A phenylalanine on a β-strand, with a tyrosine nearby and a leucine on an adjoining loop, marks the binding site on large ribosomal subunit protein uL18 from Lactobacillus delbrueckii subsp. bulgaricus. Facing it is a helical minibinder of 67 residues.

Target sequence: MISKPDKNKLRLKRHRRVRGKISGTAERPRLSVFRSNTNIYAQLIDDVAGVTLASASTLDKSVSKDATKVEQAQAVGKAIAEAGKAKGITEVVFDRGGYIYHGRVKALADAARENGLEF

Starting binder: SEEEKEMYEAIIQILAAIIMQLAQMRWRVEQISDPDDPEANRIIASLDRLVDINNRLIQEYKKLIAQ

The two are predicted to dock like this:
């Protein structure tokens, strides 16, 4: 029948503590995306050292204010890929940060791939 | 003035850096905590409010530059 505590639910709760297996290193940094209402931010992070290796955002002067939001996200994706390449970074671990892979997040990720980041 | 606009641009870059650090702090809290943890959720809510404050400040400084 039913109504005793669901041991699978309790086990899944405990297993969620390890869901943060996405972690960056100097050789394979974490590509972190953060989206606000008006801006999108990208970082390449070495989580072992606790440092940001590169960053880019729509607040950079090189990102056109006249472009659509998707085009601005594409520019940020290109910029973070170029910044990573300048530091010898090609492989990254993509961290969606809980965002759906769609719209500006997808545009950023696709542009980063097109410009040389592997993930 | 040109000097004021340069100062406002510098402030915007500082606020952007703060937002990126707040996002990193938020990520770390999620990494070490149970998603149902009420204290972790309160900390995350506070970090989200700080991001919002910084976003609003950025918009104000952008308005000052546009004058």
């Amino acid at each position: 029948m039913i109504s005793k505590p669901d041991k699978n639910k309790l086990r899944l709760k405990r297993h969620r503590r390890v869901r943060g297996k996405i972690s960056g290193t100097a050789e394979r940094p974490r590509l972190s995306v953060f989206r606000s209402n008006t801006n999108i931010y990208a970082q390449l992070i070495d989580d072992v050292a606790g440092v940001t290796l590169a960053s880019a955002s729509t607040l950079d002067k090189s990102v056109s204010k006249d472009a659509t939001k998707v085009e601005q996200a594409q520019a940020v994706g290109k910029a973070i890929a170029e910044a990573g390449k300048a530091k010898g970074i090609t492989e990254v671990v993509f961290d969606r940060g809980g965002y759906i892979y769609h719209g500006r997040v997808k545009a950023l990720a696709d542009a980063a791939r097109e410009n040389g980041l592997e993930f | 003035s040109e000097e004021e606009k340069e100062m406002y641009e510098a402030i915007i870059q500082i606020l952007a850096a703060i937002i990126m650090q707040l996002a990193q702090m938020r990520w770390r809290v999620e990494q070490i905590s149970d998603p149902d943890d009420p204290e972790a959720n309160r900390i995350i809510a506070s970090l989200d409010r700080l991001v919002d404050i910084n976003n609003r400040l950025i918009q104000e400084y952008k308005k000052l530059i546009a004058q």

Every structure and binding outcome here is computed, and none has been measured. Each candidate mutates the baseline, the best binder so far, and is compared with it.

Does S33T damage the interface?

Result: No, binding is predicted to hold. Ser33, in the binder's loop, has no lasting contact with the target, and threonine only grazes target Val18. The extra methyl group seems to add little, and the baseline stays.

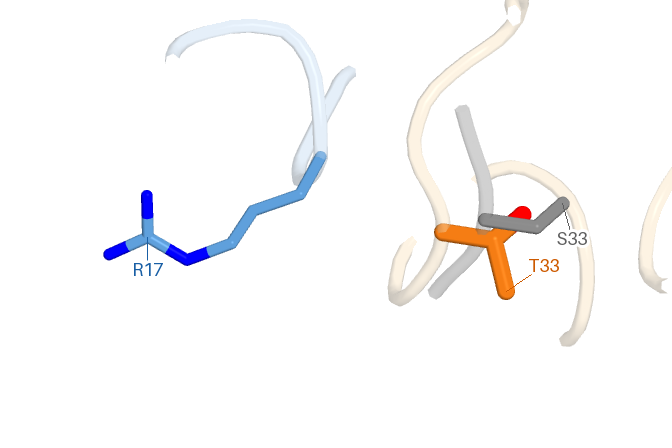
S33T near target Arg17, with the old side chain gray, the new one orange and the target's residues blue. Here and below, any dashes link polar atoms that lie close in one sampled model; the text counts only contacts that most of the models share.

Is E30H an upgrade?

Result: No, more of a predicted sidegrade. Glu30 on the binder's first helix only brushes target Arg19, and histidine finds no steady partner. There is apparently little to lose here, and Glu30 remains.

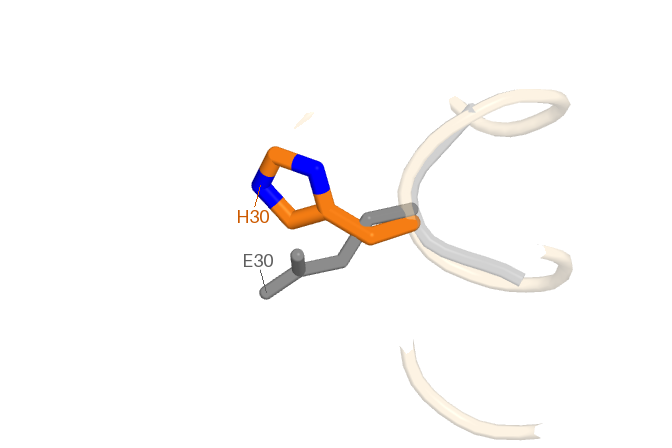
E30H, with the old binder laid onto the new pose and no target residue close enough to draw.

Would ordering I58D give me a better binder?

Result: No, a far worse one is predicted. Ile58 on the binder's second helix rests against target Leu59, whereas the aspartate variant cannot be placed reliably. A charge is probably costly against that hydrophobic side chain.

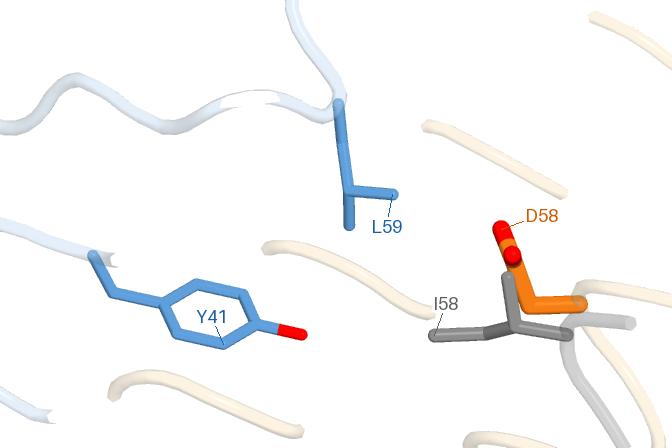
I58D with target Tyr41 and Leu59.

Does the candidate with I12D and N55H bind more tightly than the baseline?

Result: No, modelled binding is much weaker. In the baseline, binder Ile12 on the first helix packs against target Leu59, and binder Asn55 on the second skims target Ser36 and Tyr41. The candidate has no dependable binding arrangement. Another aspartate beside the leucine is a plausible cause, but the histidine may contribute.

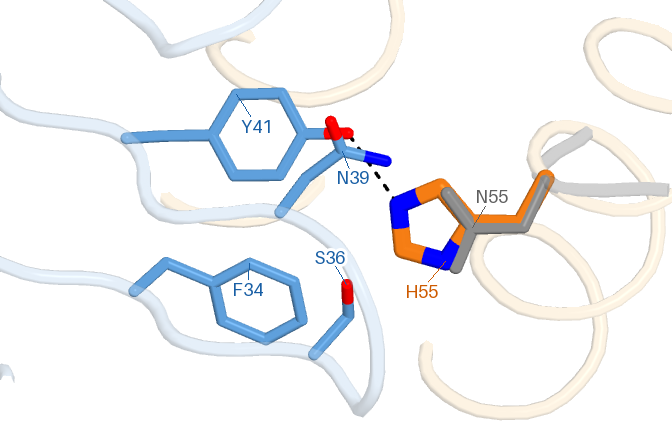
N55H with target Phe34, Ser36, Asn39 and Tyr41.

If you tried A16L with Q24L, what would you anticipate?

Result: A steep decline in predicted binding. On the first helix, Ala16 lightly touches target Tyr41 and Leu59, while binder Gln24 hydrogen-bonds to target Arg30 and Asp47 and lies against Ile45. With both leucines, no convincing complex forms. Crowding at position 16, lost hydrogen bonds at 24, or both could explain it.

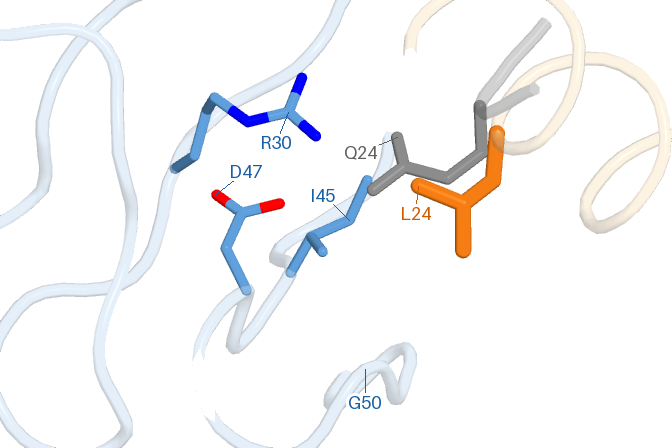
Q24L with target Arg30, Ile45, Asp47 and Gly50.

Can you tell me whether Q31W harms the interface?

Result: Binding is expected to hold. Gln31 on the first helix grazes target Lys21 and Ile22, and tryptophan settles against that lysine. Binder Glu9 also gains packing with target Lys61, and binder Gln24 adds a hydrogen bond to target Ser32 and packing with Gln43. These additions bring no clear benefit, so Gln31 stays.

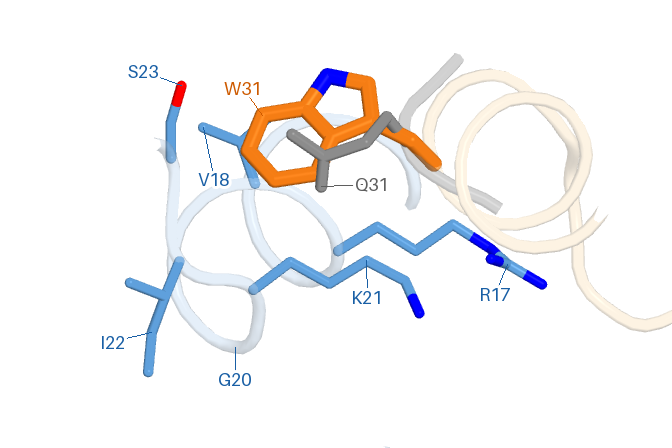
Q31W with target residues including Arg17, Lys21 and Ile22.

Is I12W with Q31F an upgrade?

Result: No, a large predicted downgrade. Binder Ile12 ordinarily leans on target Leu59, and binder Gln31 just reaches target Lys21 and Ile22. With the two aromatics, the binder's placement is uncertain. Since position 31 has tolerated a larger ring, excess bulk at 12 is the likelier cause, though neither mutation is tested alone.

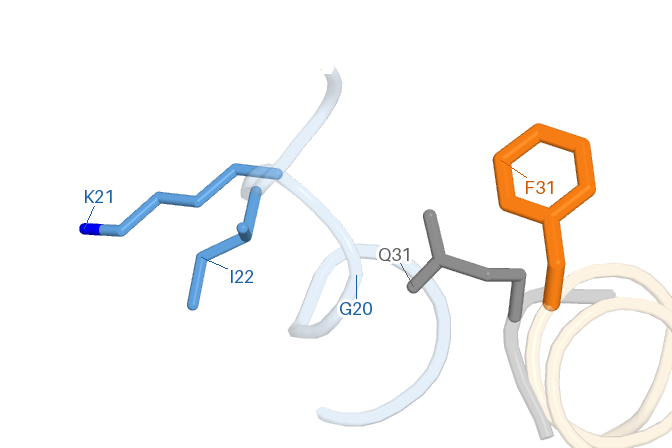
Q31F with target Gly20, Lys21 and Ile22, the variant laid onto the earlier design's pose.

Would I get a better binder by ordering D34W?

Result: No, an equivalent one is predicted. Asp34 in the binder's loop skims target Lys13 and Arg17, and tryptophan skims Leu12 and Arg16 instead. The large ring apparently finds nowhere to bury itself.

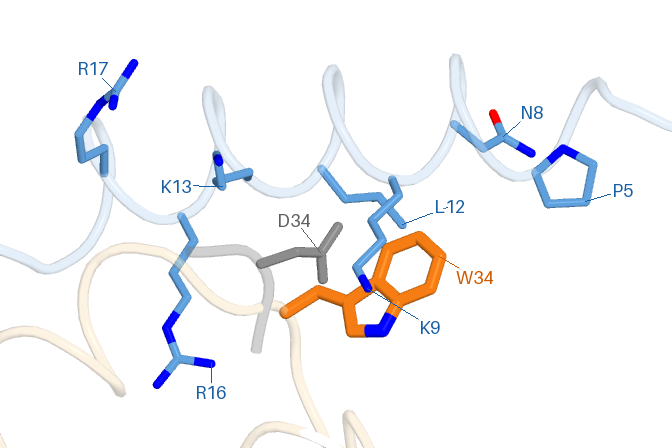
D34W with target residues including Leu12, Lys13, Arg16 and Arg17.

Do E9Q and A23V together tighten binding?

Result: Yes, modelled binding is tighter, and both first-helix mutations enter the baseline. Position 9 trades a salt bridge with target Lys61 for packing against it. Binder Val23 meets target Phe34 as alanine does, and its branched side chain may cover the ring more fully. This pair alone cannot show which mutation helps.

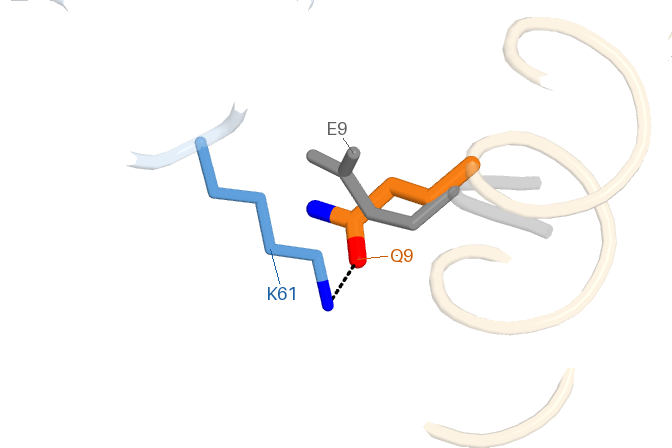
E9Q with target Lys61.

What would you expect from Q24D with P35I?

Result: A decline in computed binding. Binder Asp24 still touches target Ile45, but replaces glutamine's hydrogen bonds with a salt bridge to target Arg30 and sits close to the like charge of Asp47. Binder Arg28 pairs with target Asp47 while approaching positive Arg30, and binder Trp27 gains contact with target Ile22. Repulsion may outweigh the gains. Loop position 35 has no steady contact either way, though losing proline could alter the loop.

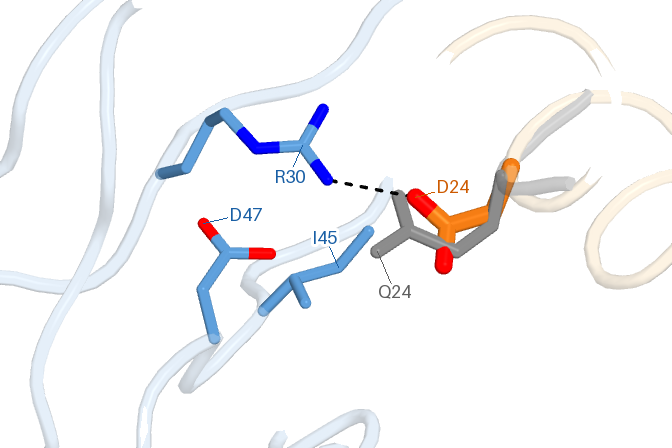
Q24D with target Arg30, Ile45 and Asp47.

Does the interface suffer with E30D?

Result: No, predicted binding holds. The shorter acid turns a glancing contact with target Lys21 into a salt bridge. Such pairs often gain little where water competes for the charges, which may apply here. The baseline keeps Glu30.

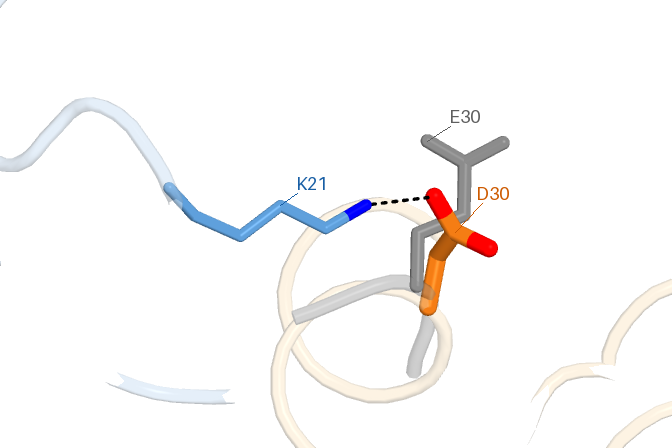
E30D with target Lys21.

Is Q24N an upgrade?

Result: Yes, a predicted upgrade, and it joins the baseline. Glutamine's contacts with target Arg30, Ile45 and Asp47 give way to hydrogen bonds with target Gln43 and Thr52, while binder Arg28 gains a salt bridge to target Asp47. Asparagine is about the size of aspartate but neutral, so it may suit this polar patch without repelling the nearby acid.

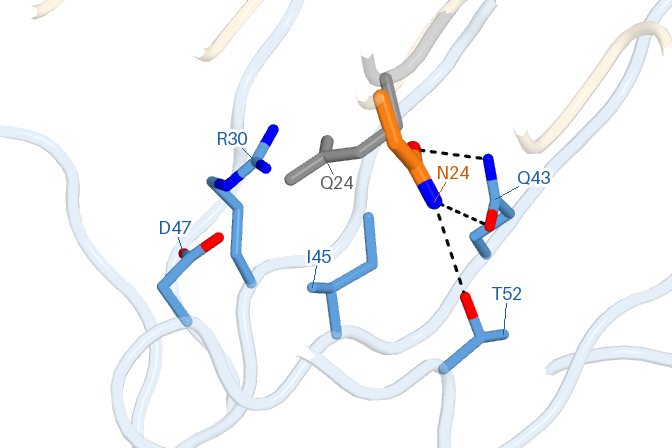
Q24N with target Arg30, Gln43, Ile45, Asp47 and Thr52.

Would ordering Q9E improve on the binder I have now?

Result: No, the two are predicted to be equivalent, and Gln9 stays. Glutamine packs against target Lys61 and hydrogen-bonds to the backbone of Leu59. Glutamate restores the salt bridge to that lysine, while binder Arg28 loses its bridge to target Asp47. This neutral reversal suggests that A23V supplies the earlier gain, although Asn24 is now present too.

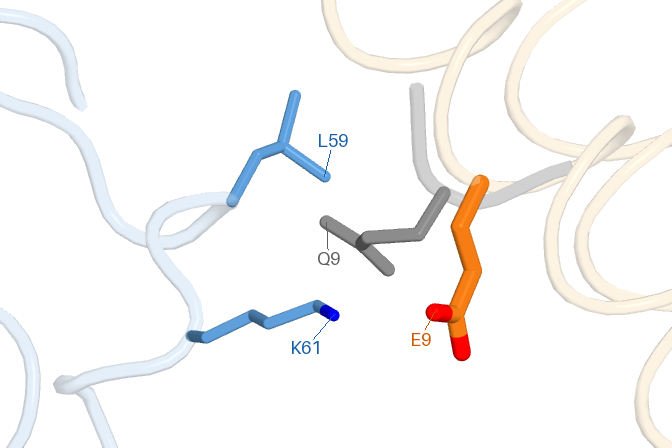
Q9E with target Leu59 and Lys61.

Does the candidate with A16Q and E30S hold the target more tightly?

Result: No, computed binding is far weaker, with no trustworthy placement. Binder Ala16 just meets target Tyr41 and Leu59, whereas binder Glu30 has no stable contact in this baseline. Position 30 has tolerated other changes, so the suspicion is that glutamine, like leucine, needs more room than position 16 offers.

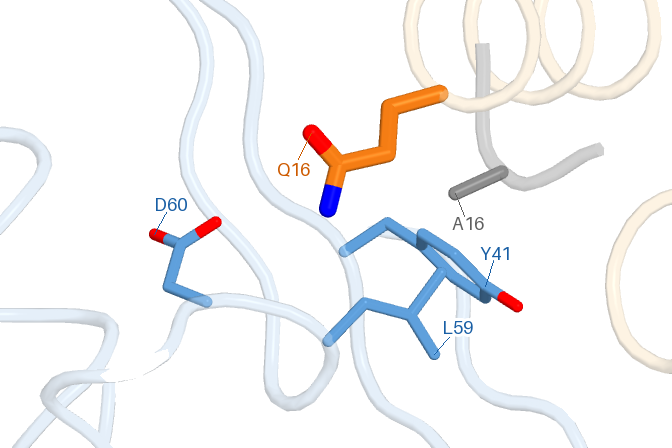
A16Q with target Tyr41, Leu59 and Asp60.

If you tried M20Y with D36Q, how would binding respond?

Result: With a large predicted decline. Like methionine, Tyr20 on the first helix lies against target Tyr41, Gln43 and Ser55, with its backbone hydrogen-bonded to Gln43. It adds a bond to the backbone of target Ala56, but binder Gln9 loses its bond to target Leu59. Loop position 36 has no regular partner before or after. These modest shifts do not explain so large a loss.

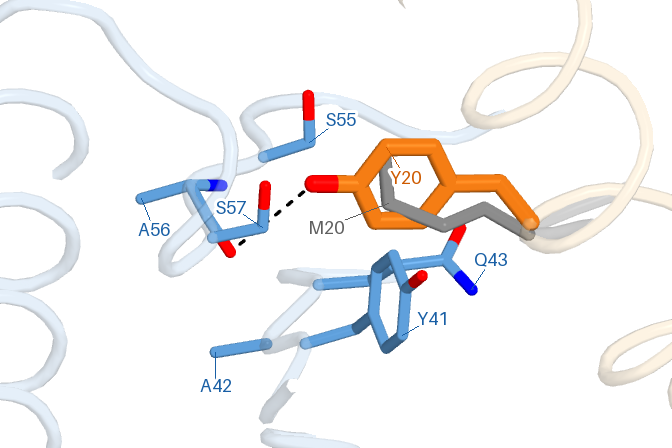
M20Y with target residues including Tyr41, Gln43, Ser55 and Ala56.

Does V51I damage the interface?

Result: No, binding is expected to hold. Both side chains reach from the second helix to target Phe34, so either branched hydrophobic residue seems adequate. Val51 remains.

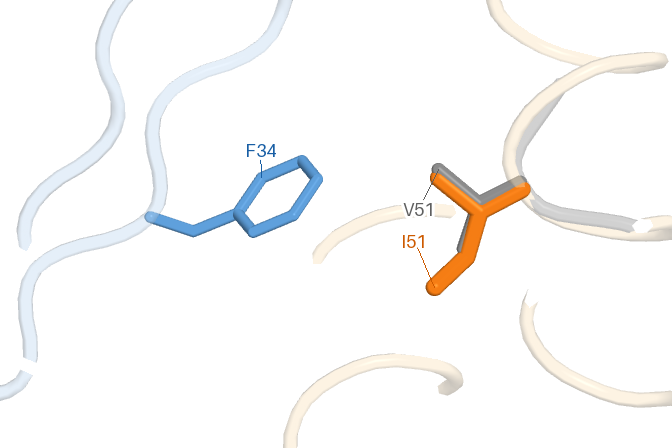
V51I with target Phe34.

Is A16Q with D36K an upgrade?

Result: No, a severe predicted downgrade, with no reliable bound arrangement. In the baseline, binder Ala16 brushes target Tyr41 and Leu59, and binder Asp36 makes no lasting contact. Crowding fits every enlargement of position 16, but each comes with a second mutation.

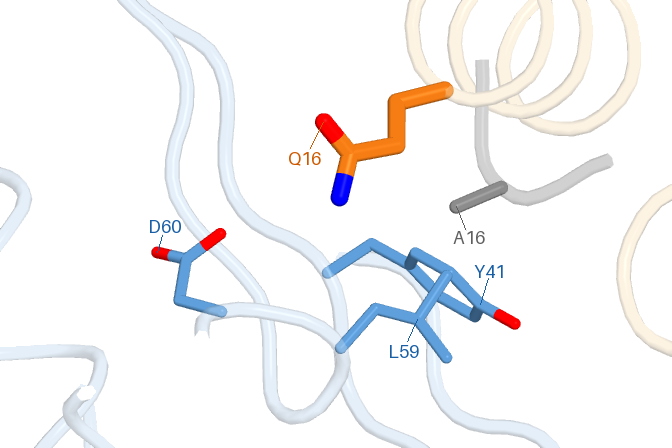
A16Q beside target Tyr41, Leu59 and Asp60.

Would ordering Q31W with D36E give me a better binder?

Result: No, a much worse one is predicted. Position 31 exchanges light contacts with target Arg17, Arg19 and Ile22 for packing against Lys21, and neither acid at 36 steadily engages the target. Binder Trp27 leaves target Arg30 and Asp47 for Gly97, which may be costly. Q31W alone is neutral in the starting binder, so D36E or the changed baseline may also matter.

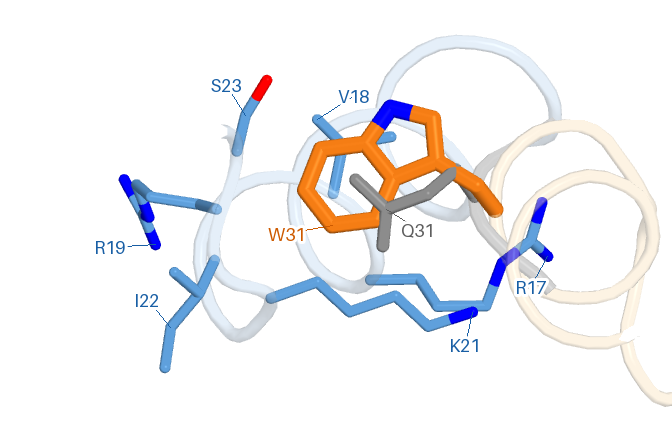
Q31W with target residues including Arg17, Arg19, Lys21 and Ile22.

The best design overall carries E9Q, A23V and Q24N. It is predicted to bind far better than the start, and its interface is modelled with confidence.

Final binder: SEEEKEMYQAIIQILAAIIMQLVNMRWRVEQISDPDDPEANRIIASLDRLVDINNRLIQEYKKLIAQ

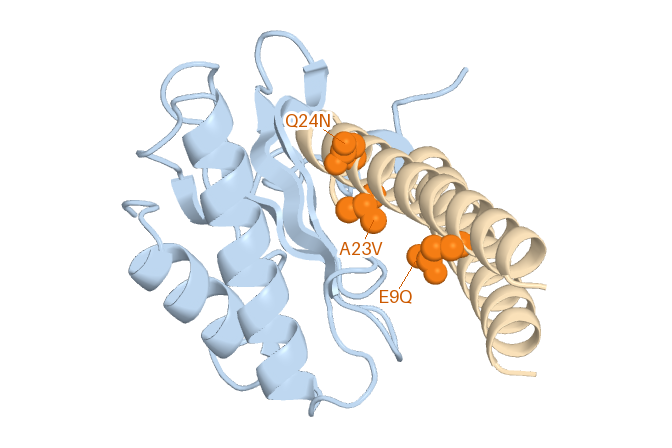
The final complex, with the target pale blue, the binder pale orange and the side chains that differ from the start as orange spheres.

What does this target want from a binder?

The predictions favor hydrophobic side chains on two patches: binder Ile19, Val23 and Val51 (or isoleucine) around target Phe34, and binder Ile12 and Ile58 against target Leu59. Binder Met20 spans target Tyr41, Gln43 and Ser55, and binder Trp27 rests on target Arg30 and Asp47.

At position 24 they favor a short, neutral amide that bonds to target Gln43 and Thr52, with binder Arg28 pairing with target Asp47. Binder Gln13 bonds to the backbone of target Leu59, and either glutamine or glutamate serves at position 9.

They disfavor aspartate at 58 and, on the weaker evidence of paired mutations, charge or bulk at 12, larger residues at 16, tyrosine at 20, and leucine or aspartate at 24. Replacing binder Asp36 also deserves caution, as every candidate that does so fares far worse, though none changes it alone. Single mutations at positions 30, 31, 33 and 34 offer no predicted gain, even when they add contacts.